Engineer: The target is a Lar family restriction alleviation protein from Eubacteriales: MSVKIPTICPYCGGKVIFTDSAVLYGGKSYGDIYLCTNCNASVGVHNGTRRPLGTLANSVLKLKRQEVHRVFDGWWKAQKLGHGEAYRWLAGQMKLPVHRTHIGQFDMVQCEQTIQAVYAAQTEKEAA

The starting binder is a nanobody, numbered sequentially: EVQLVESGGGLVQAGGSLRLSCVASGITFGDGNNAWYRQPPGNERDWVATIVGTLTYYADSVKGRFTVSRDNAKNTLYLQMNSLEPEDTATYYCWDYDNQIWGQGTLVTVSS

Predicted complex (target, then binder):
């Protein structure tokens, strides 16, 4: 499922613009972003396009999504799963279709649910 | 026939000032999303400043020294550059995000 182009910030209602990520990083660019001009929530785009990689995220959600990636990716790689197999497992845990199972689109609740599902799976394996 | 034309570059002593202009034709800047970039000799193009409506943003390396502004009556984007340093030497480019077009550039050389 493709993400709609953001025009209004879901956190504060501010205007969203398309601009260089250098704005957030003091001059160092990591490509273009959609940016809320009021609260600095942002999201990157697919290289060379205006298509968002996910939904806007404030700094808290960005850090949480990064934590989710570290926990989830670390776990399925240690289990020697394939990428597709890992995301099918996650879709089952989240009760989502696989095509809607994108960490870049998860809210805070979904991020926490992912982390807890991975920890639960780790604990069960260690106890066995 | 949409065109952005920069001017105002030149040779200046360190500590000096220059004002760059970028005149648009075929489009109107208005309250749009416009920026200045620069390309130092032998290096990649770096972001300098952005203006969107009345909001302005600056790279850390120029903050406090450079000011971006826009005069809609003249359809012109400006970059006021003060306290220039040799590392500010670059070709400066005007950018319009809405139409995704660059100007030709204007060379600024800051001598020590």
């Amino acid at each position: 499922m493709s993400v709609k182009i953001p025009t209004i910030c879901p956190y504060c209602g501010g205007k969203v613009i398309f601009t260089d990520s250098a704005v957030l990083y003091g001059g160092k660019s990591y490509g273009d972003i959609y940016l809320c001009t009021n609260c600095n929530a942002s999201v990157g785009v697919h290289n060379g396009t205006r298509r968002p990689l996910g939904t806007l995220a404030n700094s808290v959600l960005k850090l949480k999504r990064q934590e989710v990636h570290r926990v989830f990716d670390g776990w399925w790689k240690a289990q020697k799963l394939g990428h597709g197999e890992a995301y099918r497992w996650l879709a089952g845990q989240m009760k989502l279709p696989v095509h809607r199972t994108h960490i870049g689109q998860f809210d805070m609740v979904q991020c926490e649910q992912t982390i807890q599902a991975v920890y639960a799976a780790q604990t069960e394996k260690e106890a066995a | 026939e949409v065109q952005l034309v920069e001017s105002g570059g030149g040779l200046v002593q360190a500590g000096g000032s220059l004002r760059l202009s970028c005149v648009a034709s075929g489009i109107t800047f208005g309250d749009g999303n416009n920026a200045w970039y620069r390309q130092p000799p032998g290096n990649e193009r770096d972001w300098v400043a952005t203006i969107v409506g009345t909001l302005t943003y600056y790279a850390d390396s120029v903050k406090g020294r450079f000011t971006v502004s826009r005069d809609n009556a003249k359809n012109t984007l400006y970059l006021q550059m003060n306290s220039l340093e040799p590392e500010d030497t670059a070709t400066y480019y005007c950018w319009d995000y809405d139409n995704q077009i660059w100007g030709q550039g204007t060379l600024v050389t800051v001598s020590s």

How does it sit?

Analyst: Every structure and binding outcome here is computed, not measured. In CDR1, Asn33 hydrogen-bonds to target Phe18's backbone. In CDR2, Val52, Leu55 and Tyr57 rest on target Ile17, Thr37 and Val23, respectively. In CDR3, Tyr97 lies against target Thr19 and hydrogen-bonds to target Asp20's backbone, while its own backbone bonds to target Arg50.

In the framework, Tyr37 hydrogen-bonds to target Asp20, Trp47 covers target Ala22, Val23 and Gly27, and Asp60 pairs backbones with target Gly26.

Engineer: How do aspartate in place of Asn33 and glycine in place of Val52 affect the binder's affinity?

Analyst: The predicted effect is strongly negative, with no reliable pose. Aspartate lacks the amide that can donate a hydrogen bond to target Phe18, and glycine leaves no side chain against target Ile17. Either could matter.

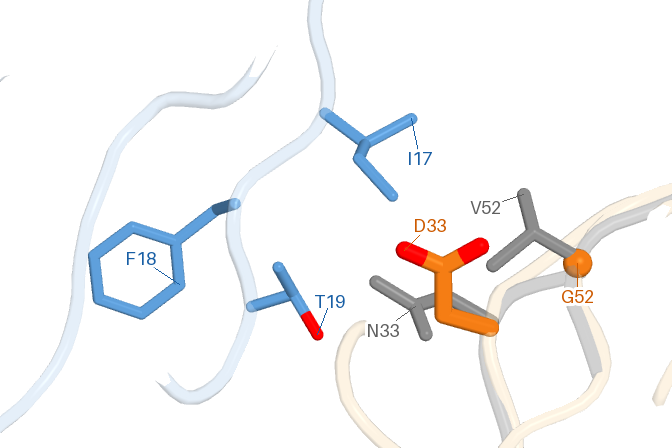
Aspartate at 33 and glycine at 52 are overlaid on the earlier pose near target Ile17 and Phe18, with old side chains gray, new ones orange and target residues blue. Dashes in these pictures mark polar contacts in a single prediction; the text goes by what most predictions agree on, which may be fewer bonds.

Engineer: With histidine in place of Tyr57 and methionine in place of Tyr97, do we lose affinity?

Analyst: Yes, predicted affinity falls sharply, and placement is uncertain. Histidine offers target Val23 a smaller, more polar ring, while methionine lacks the ring and hydroxyl that probably suit target Thr19 and Asp20.

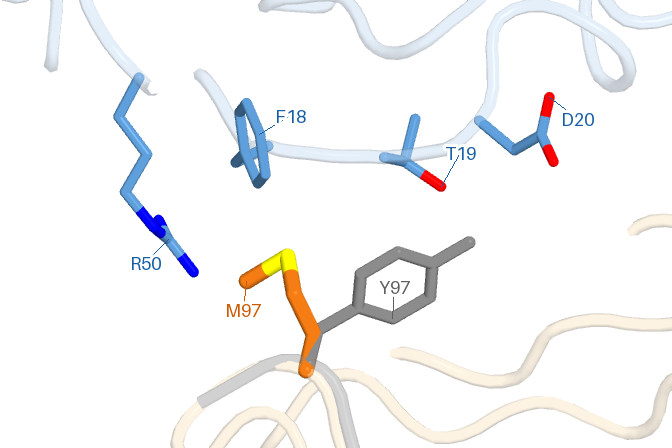
Methionine at 97 is overlaid on the earlier pose near target Thr19 and Asp20.

Engineer: Would leucine in place of Val52 and lysine in place of Gln100 strengthen binding?

Analyst: No, it is predicted to weaken, without a dependable pose. Leucine may crowd target Ile17, and lysine adds positive charge where CDR3's glutamine grazes target Phe18 and Arg50.

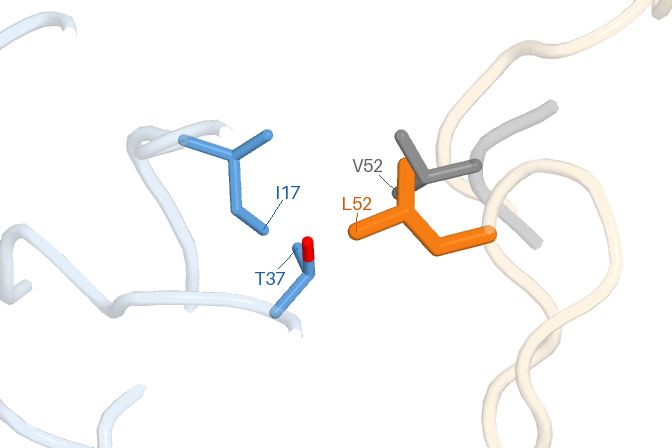
Leucine at 52 appears with target Ile17 and Thr37.

Engineer: Should I prioritize leucine in place of Val52 alone?

Analyst: No, modelled binding drops steeply, again with no settled pose. Both residues are hydrophobic, so the fit against target Ile17 probably depends on valine's compact shape. The contacts don't explain the milder loss alongside Lys100.

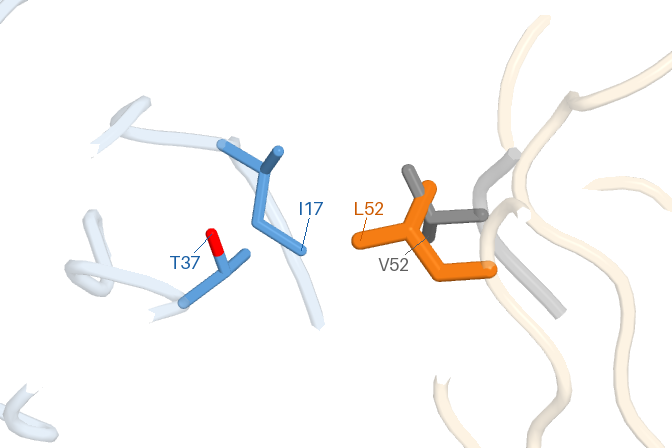
The lone leucine mutation at 52 appears with target Ile17 and Thr37.

Engineer: Where does a candidate with isoleucine in place of Leu55 and leucine in place of Ala59 stand?

Analyst: Ahead in predicted binding, so it becomes the running best. These CDR2 positions keep their contacts, 55 against target Thr37 and 59 brushing target Gly26 and Gly27. However, binder Tyr57 now reaches target Leu35, suggesting the loop settles differently. Neither mutation can take sole credit.

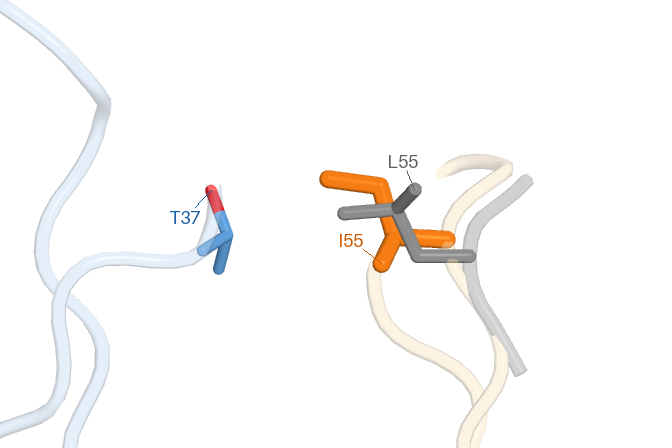
Isoleucine at 55 appears with target Thr37.

Engineer: What's the outcome of leucine in place of Ile55 and lysine in place of Gln100?

Analyst: A reduction in predicted binding. Leucine still meets target Thr37, but binder Tyr57 loses target Leu35. Lysine also sits near target Arg50, where like charges probably repel.

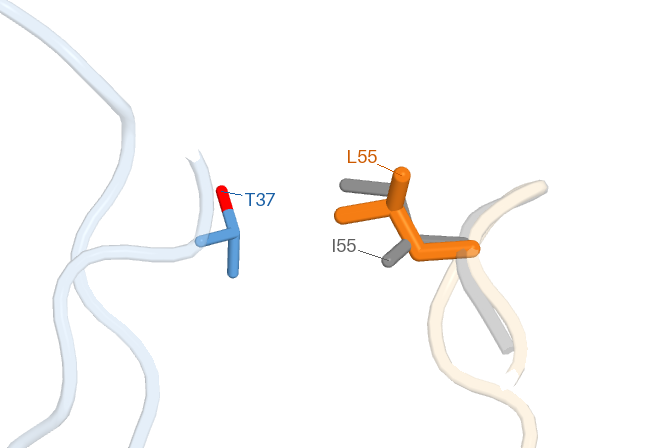
Leucine at 55 appears with target Thr37.

Engineer: What is the effect of proline in place of Tyr57 and phenylalanine in place of Tyr97?

Analyst: Strongly negative for computed affinity, with no trustworthy pose. Proline removes the ring lying on target Val23 and Leu35 and may distort the backbone. Phenylalanine stays aromatic but has no hydroxyl for target Asp20.

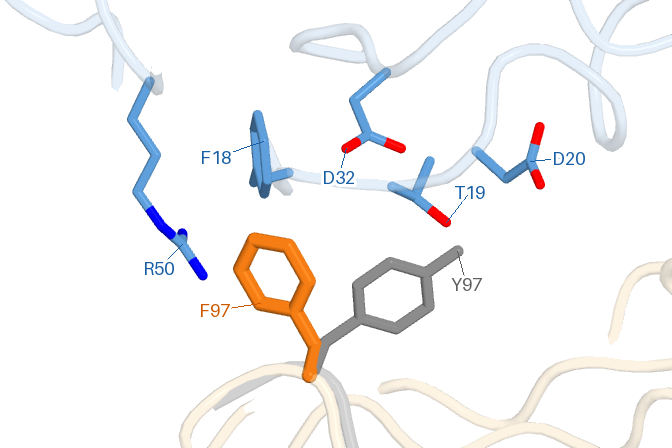
Phenylalanine at 97 is overlaid on the earlier pose near target Thr19 and Asp20.

Engineer: Do we lose affinity with leucine in place of Ile55 and histidine in place of Gln100?

Analyst: Yes, predicted affinity falls. Glutamine grazes target Arg50, whereas histidine makes no lasting contact. Leucine keeps target Thr37, but binder Tyr57 again loses target Leu35, hinting that Ile55 helps position that ring.

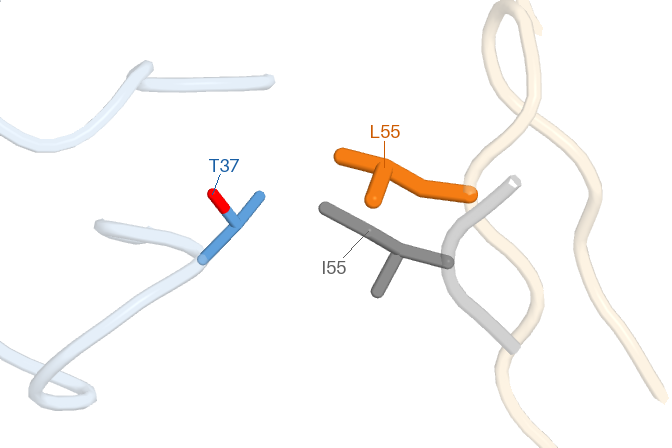
Leucine in place of Ile55 is shown with target Thr37.

Engineer: Would tryptophan in place of Tyr57 and glutamate in place of Gln100 strengthen binding?

Analyst: Yes, it is predicted to strengthen, and both mutations carry forward. The larger ring keeps target Val23 and Leu35 and adds Ile17 and Thr37, spanning a mostly hydrophobic patch. Glutamate turns a glancing contact with target Arg50 into close packing and a salt bridge. Binder Leu59 and Asp60 also settle against target Gly27 and Gly26. Either mutation could drive the gain.

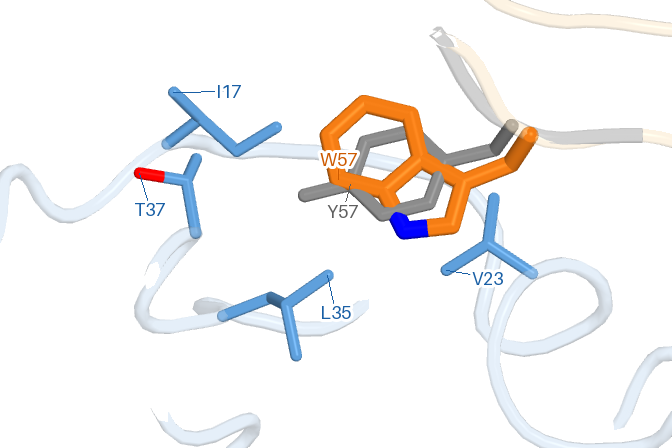
Tryptophan at 57 appears with target Ile17, Val23, Leu35 and Thr37.

Engineer: Should I prioritize leucine in place of Tyr97?

Analyst: No, expected binding falls sharply. Leucine keeps target Phe18 but loses Thr19 and the hydrogen bonds to Asp20 and Arg50. Binder Leu59 and Asp60 lose their packing too, so the ring may steady the wider interface.

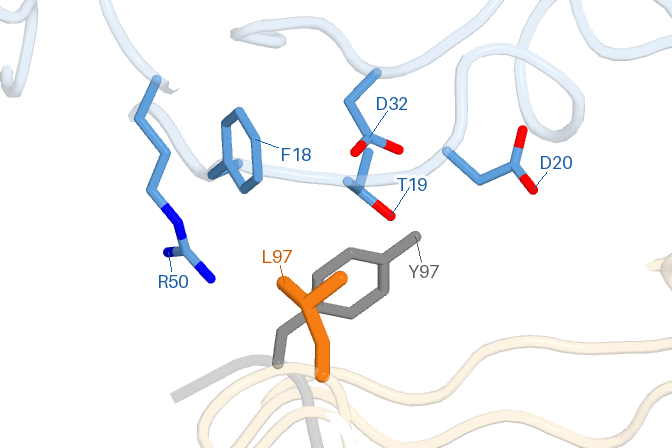
Leucine at 97 appears with target Phe18, Thr19, Asp20 and Arg50.

Engineer: Where does arginine in place of Thr50 stand against the running best?

Analyst: Far behind in predicted binding, with no clear placement. This CDR2 threonine only skims target Thr19 and Val23, but there may be no room for a long, charged side chain.

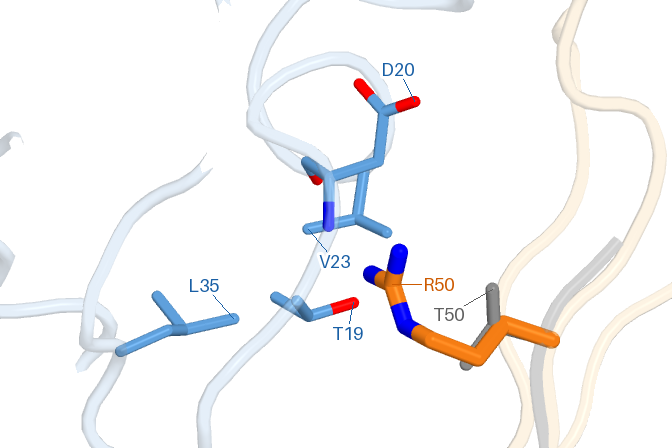
Arginine at binder position 50 is overlaid on the earlier pose near target Thr19 and Val23.

Engineer: What comes of arginine in place of Val52 and isoleucine in place of Trp57?

Analyst: A large reduction in modelled binding, and an uncertain pose. Arginine would bring charge against hydrophobic target Ile17, and isoleucine probably cannot span the patch that tryptophan covers.

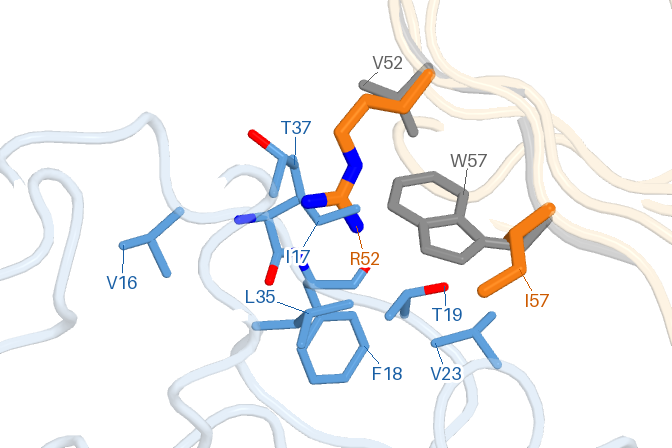
Arginine at 52 and isoleucine at 57 are overlaid on the earlier pose near target Ile17, Val23 and Leu35.

Engineer: Is the effect of tryptophan in place of Tyr97 positive, negative or null?

Analyst: Positive for predicted affinity, making this the running best. Tryptophan keeps target Phe18, Thr19 and the bond to Arg50, and adds packing against target Asp20 and Asp32. The hydrogen bond to Asp20's backbone goes, as does binder Ile55's contact with target Thr37. Broader aromatic coverage apparently outweighs both losses.

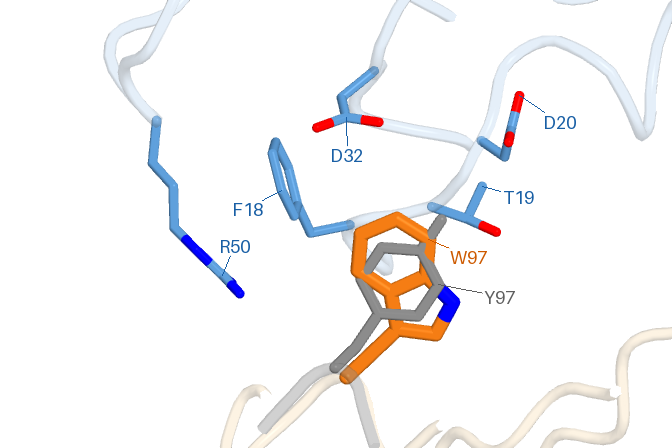
Tryptophan at 97 appears with target Phe18, Thr19, Asp20, Asp32 and Arg50.

Engineer: With histidine in place of Asn33 and isoleucine in place of Trp57, do we lose affinity?

Analyst: Yes, predicted affinity plunges, and no pose is convincing. Histidine may not reproduce asparagine's bond to target Phe18, while isoleucine offers less surface to target Ile17, Val23, Leu35 and Thr37.

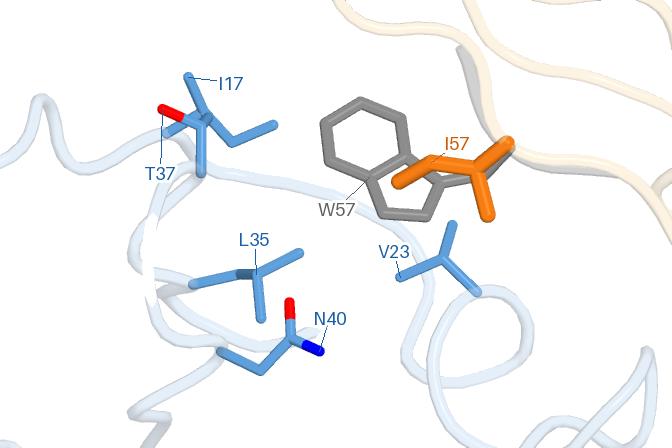
Isoleucine at 57 is overlaid on the earlier pose near target Ile17, Val23 and Leu35.

Engineer: Would serine in place of Trp97 strengthen binding?

Analyst: No, it is expected to weaken greatly. Serine keeps the backbone bond to target Arg50 and gains one to target Phe18's backbone, but the ring's packing vanishes and binder Trp57 loses target Leu35. Hydrogen bonds alone seem insufficient here.

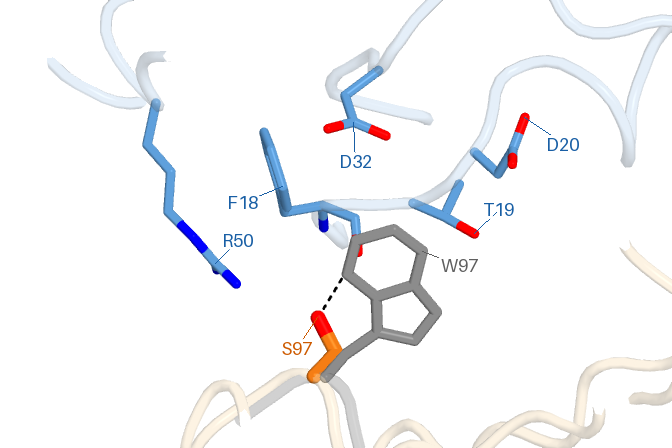
Serine at 97 appears with target Phe18, Asp20 and Arg50.

Engineer: Should I prioritize leucine in place of Asn33 with isoleucine in place of Leu59?

Analyst: No, computed binding is far weaker, with the pose unresolved. Leucine's side chain cannot hydrogen-bond to target Phe18, and isoleucine's branching may fit less well against target Gly27. Their effects can't be separated.

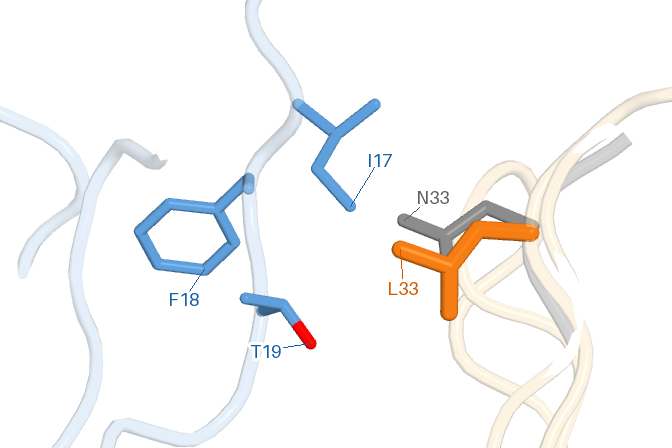
Leucine at 33 is overlaid on the earlier pose near target Ile17, Phe18 and Thr19.

Engineer: Where does a candidate with glycine in place of Asp31 and asparagine in place of Leu59 stand?

Analyst: About level in predicted binding, so the running best stays. Position 31 in CDR1 only grazes target Lys15 either way, and asparagine rests on target Gly27 as leucine does. Both positions seem tolerant of these changes.

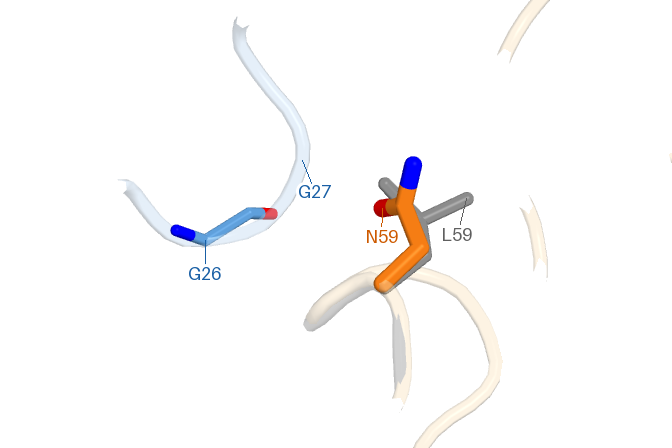
Asparagine at 59 appears with target Gly26 and Gly27.

Engineer: Which design is best overall?

Analyst: The one carrying Ile55, Trp57, Leu59, Trp97 and Glu100: EVQLVESGGGLVQAGGSLRLSCVASGITFGDGNNAWYRQPPGNERDWVATIVGTITWYLDSVKGRFTVSRDNAKNTLYLQMNSLEPEDTATYYCWDWDNEIWGQGTLVTVSS

Its predicted binding is far better than the starting design's, though confidence in the modelled interface is moderate.

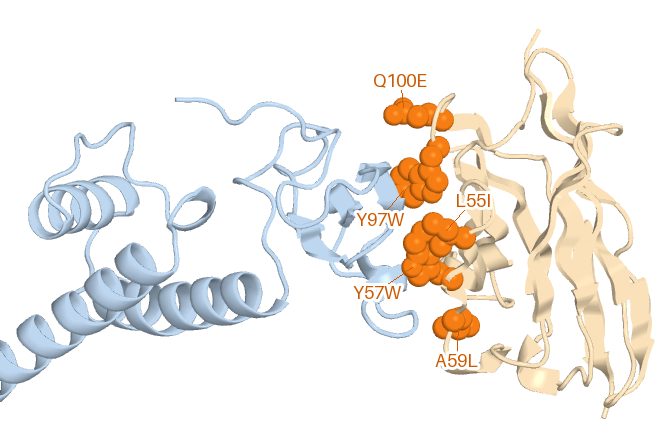
The whole complex shows the target in pale blue and the binder in pale orange, with mutated side chains as orange spheres.

Engineer: What does this target want from a binder?

Analyst: The predictions favor two broad aromatic side chains: Trp97 across target Phe18, Thr19, Asp20 and Asp32, and Trp57 over target Ile17, Val23, Leu35 and Thr37. They also favor compact Val52 against target Ile17, Asn33's amide at target Phe18's backbone, acidic Glu100 opposite target Arg50, and isoleucine at 55. Among these, only 52 and 97 are supported by single mutations. Framework Tyr37, Trp47 and Asp60 supply further contacts, though no candidate varies them.

On the binder, the predictions argue against small or nonaromatic residues at 97, leucine at 52 and arginine at 50. Less directly, they discourage shrinking 57, replacing Asn33 or putting positive charge at 100.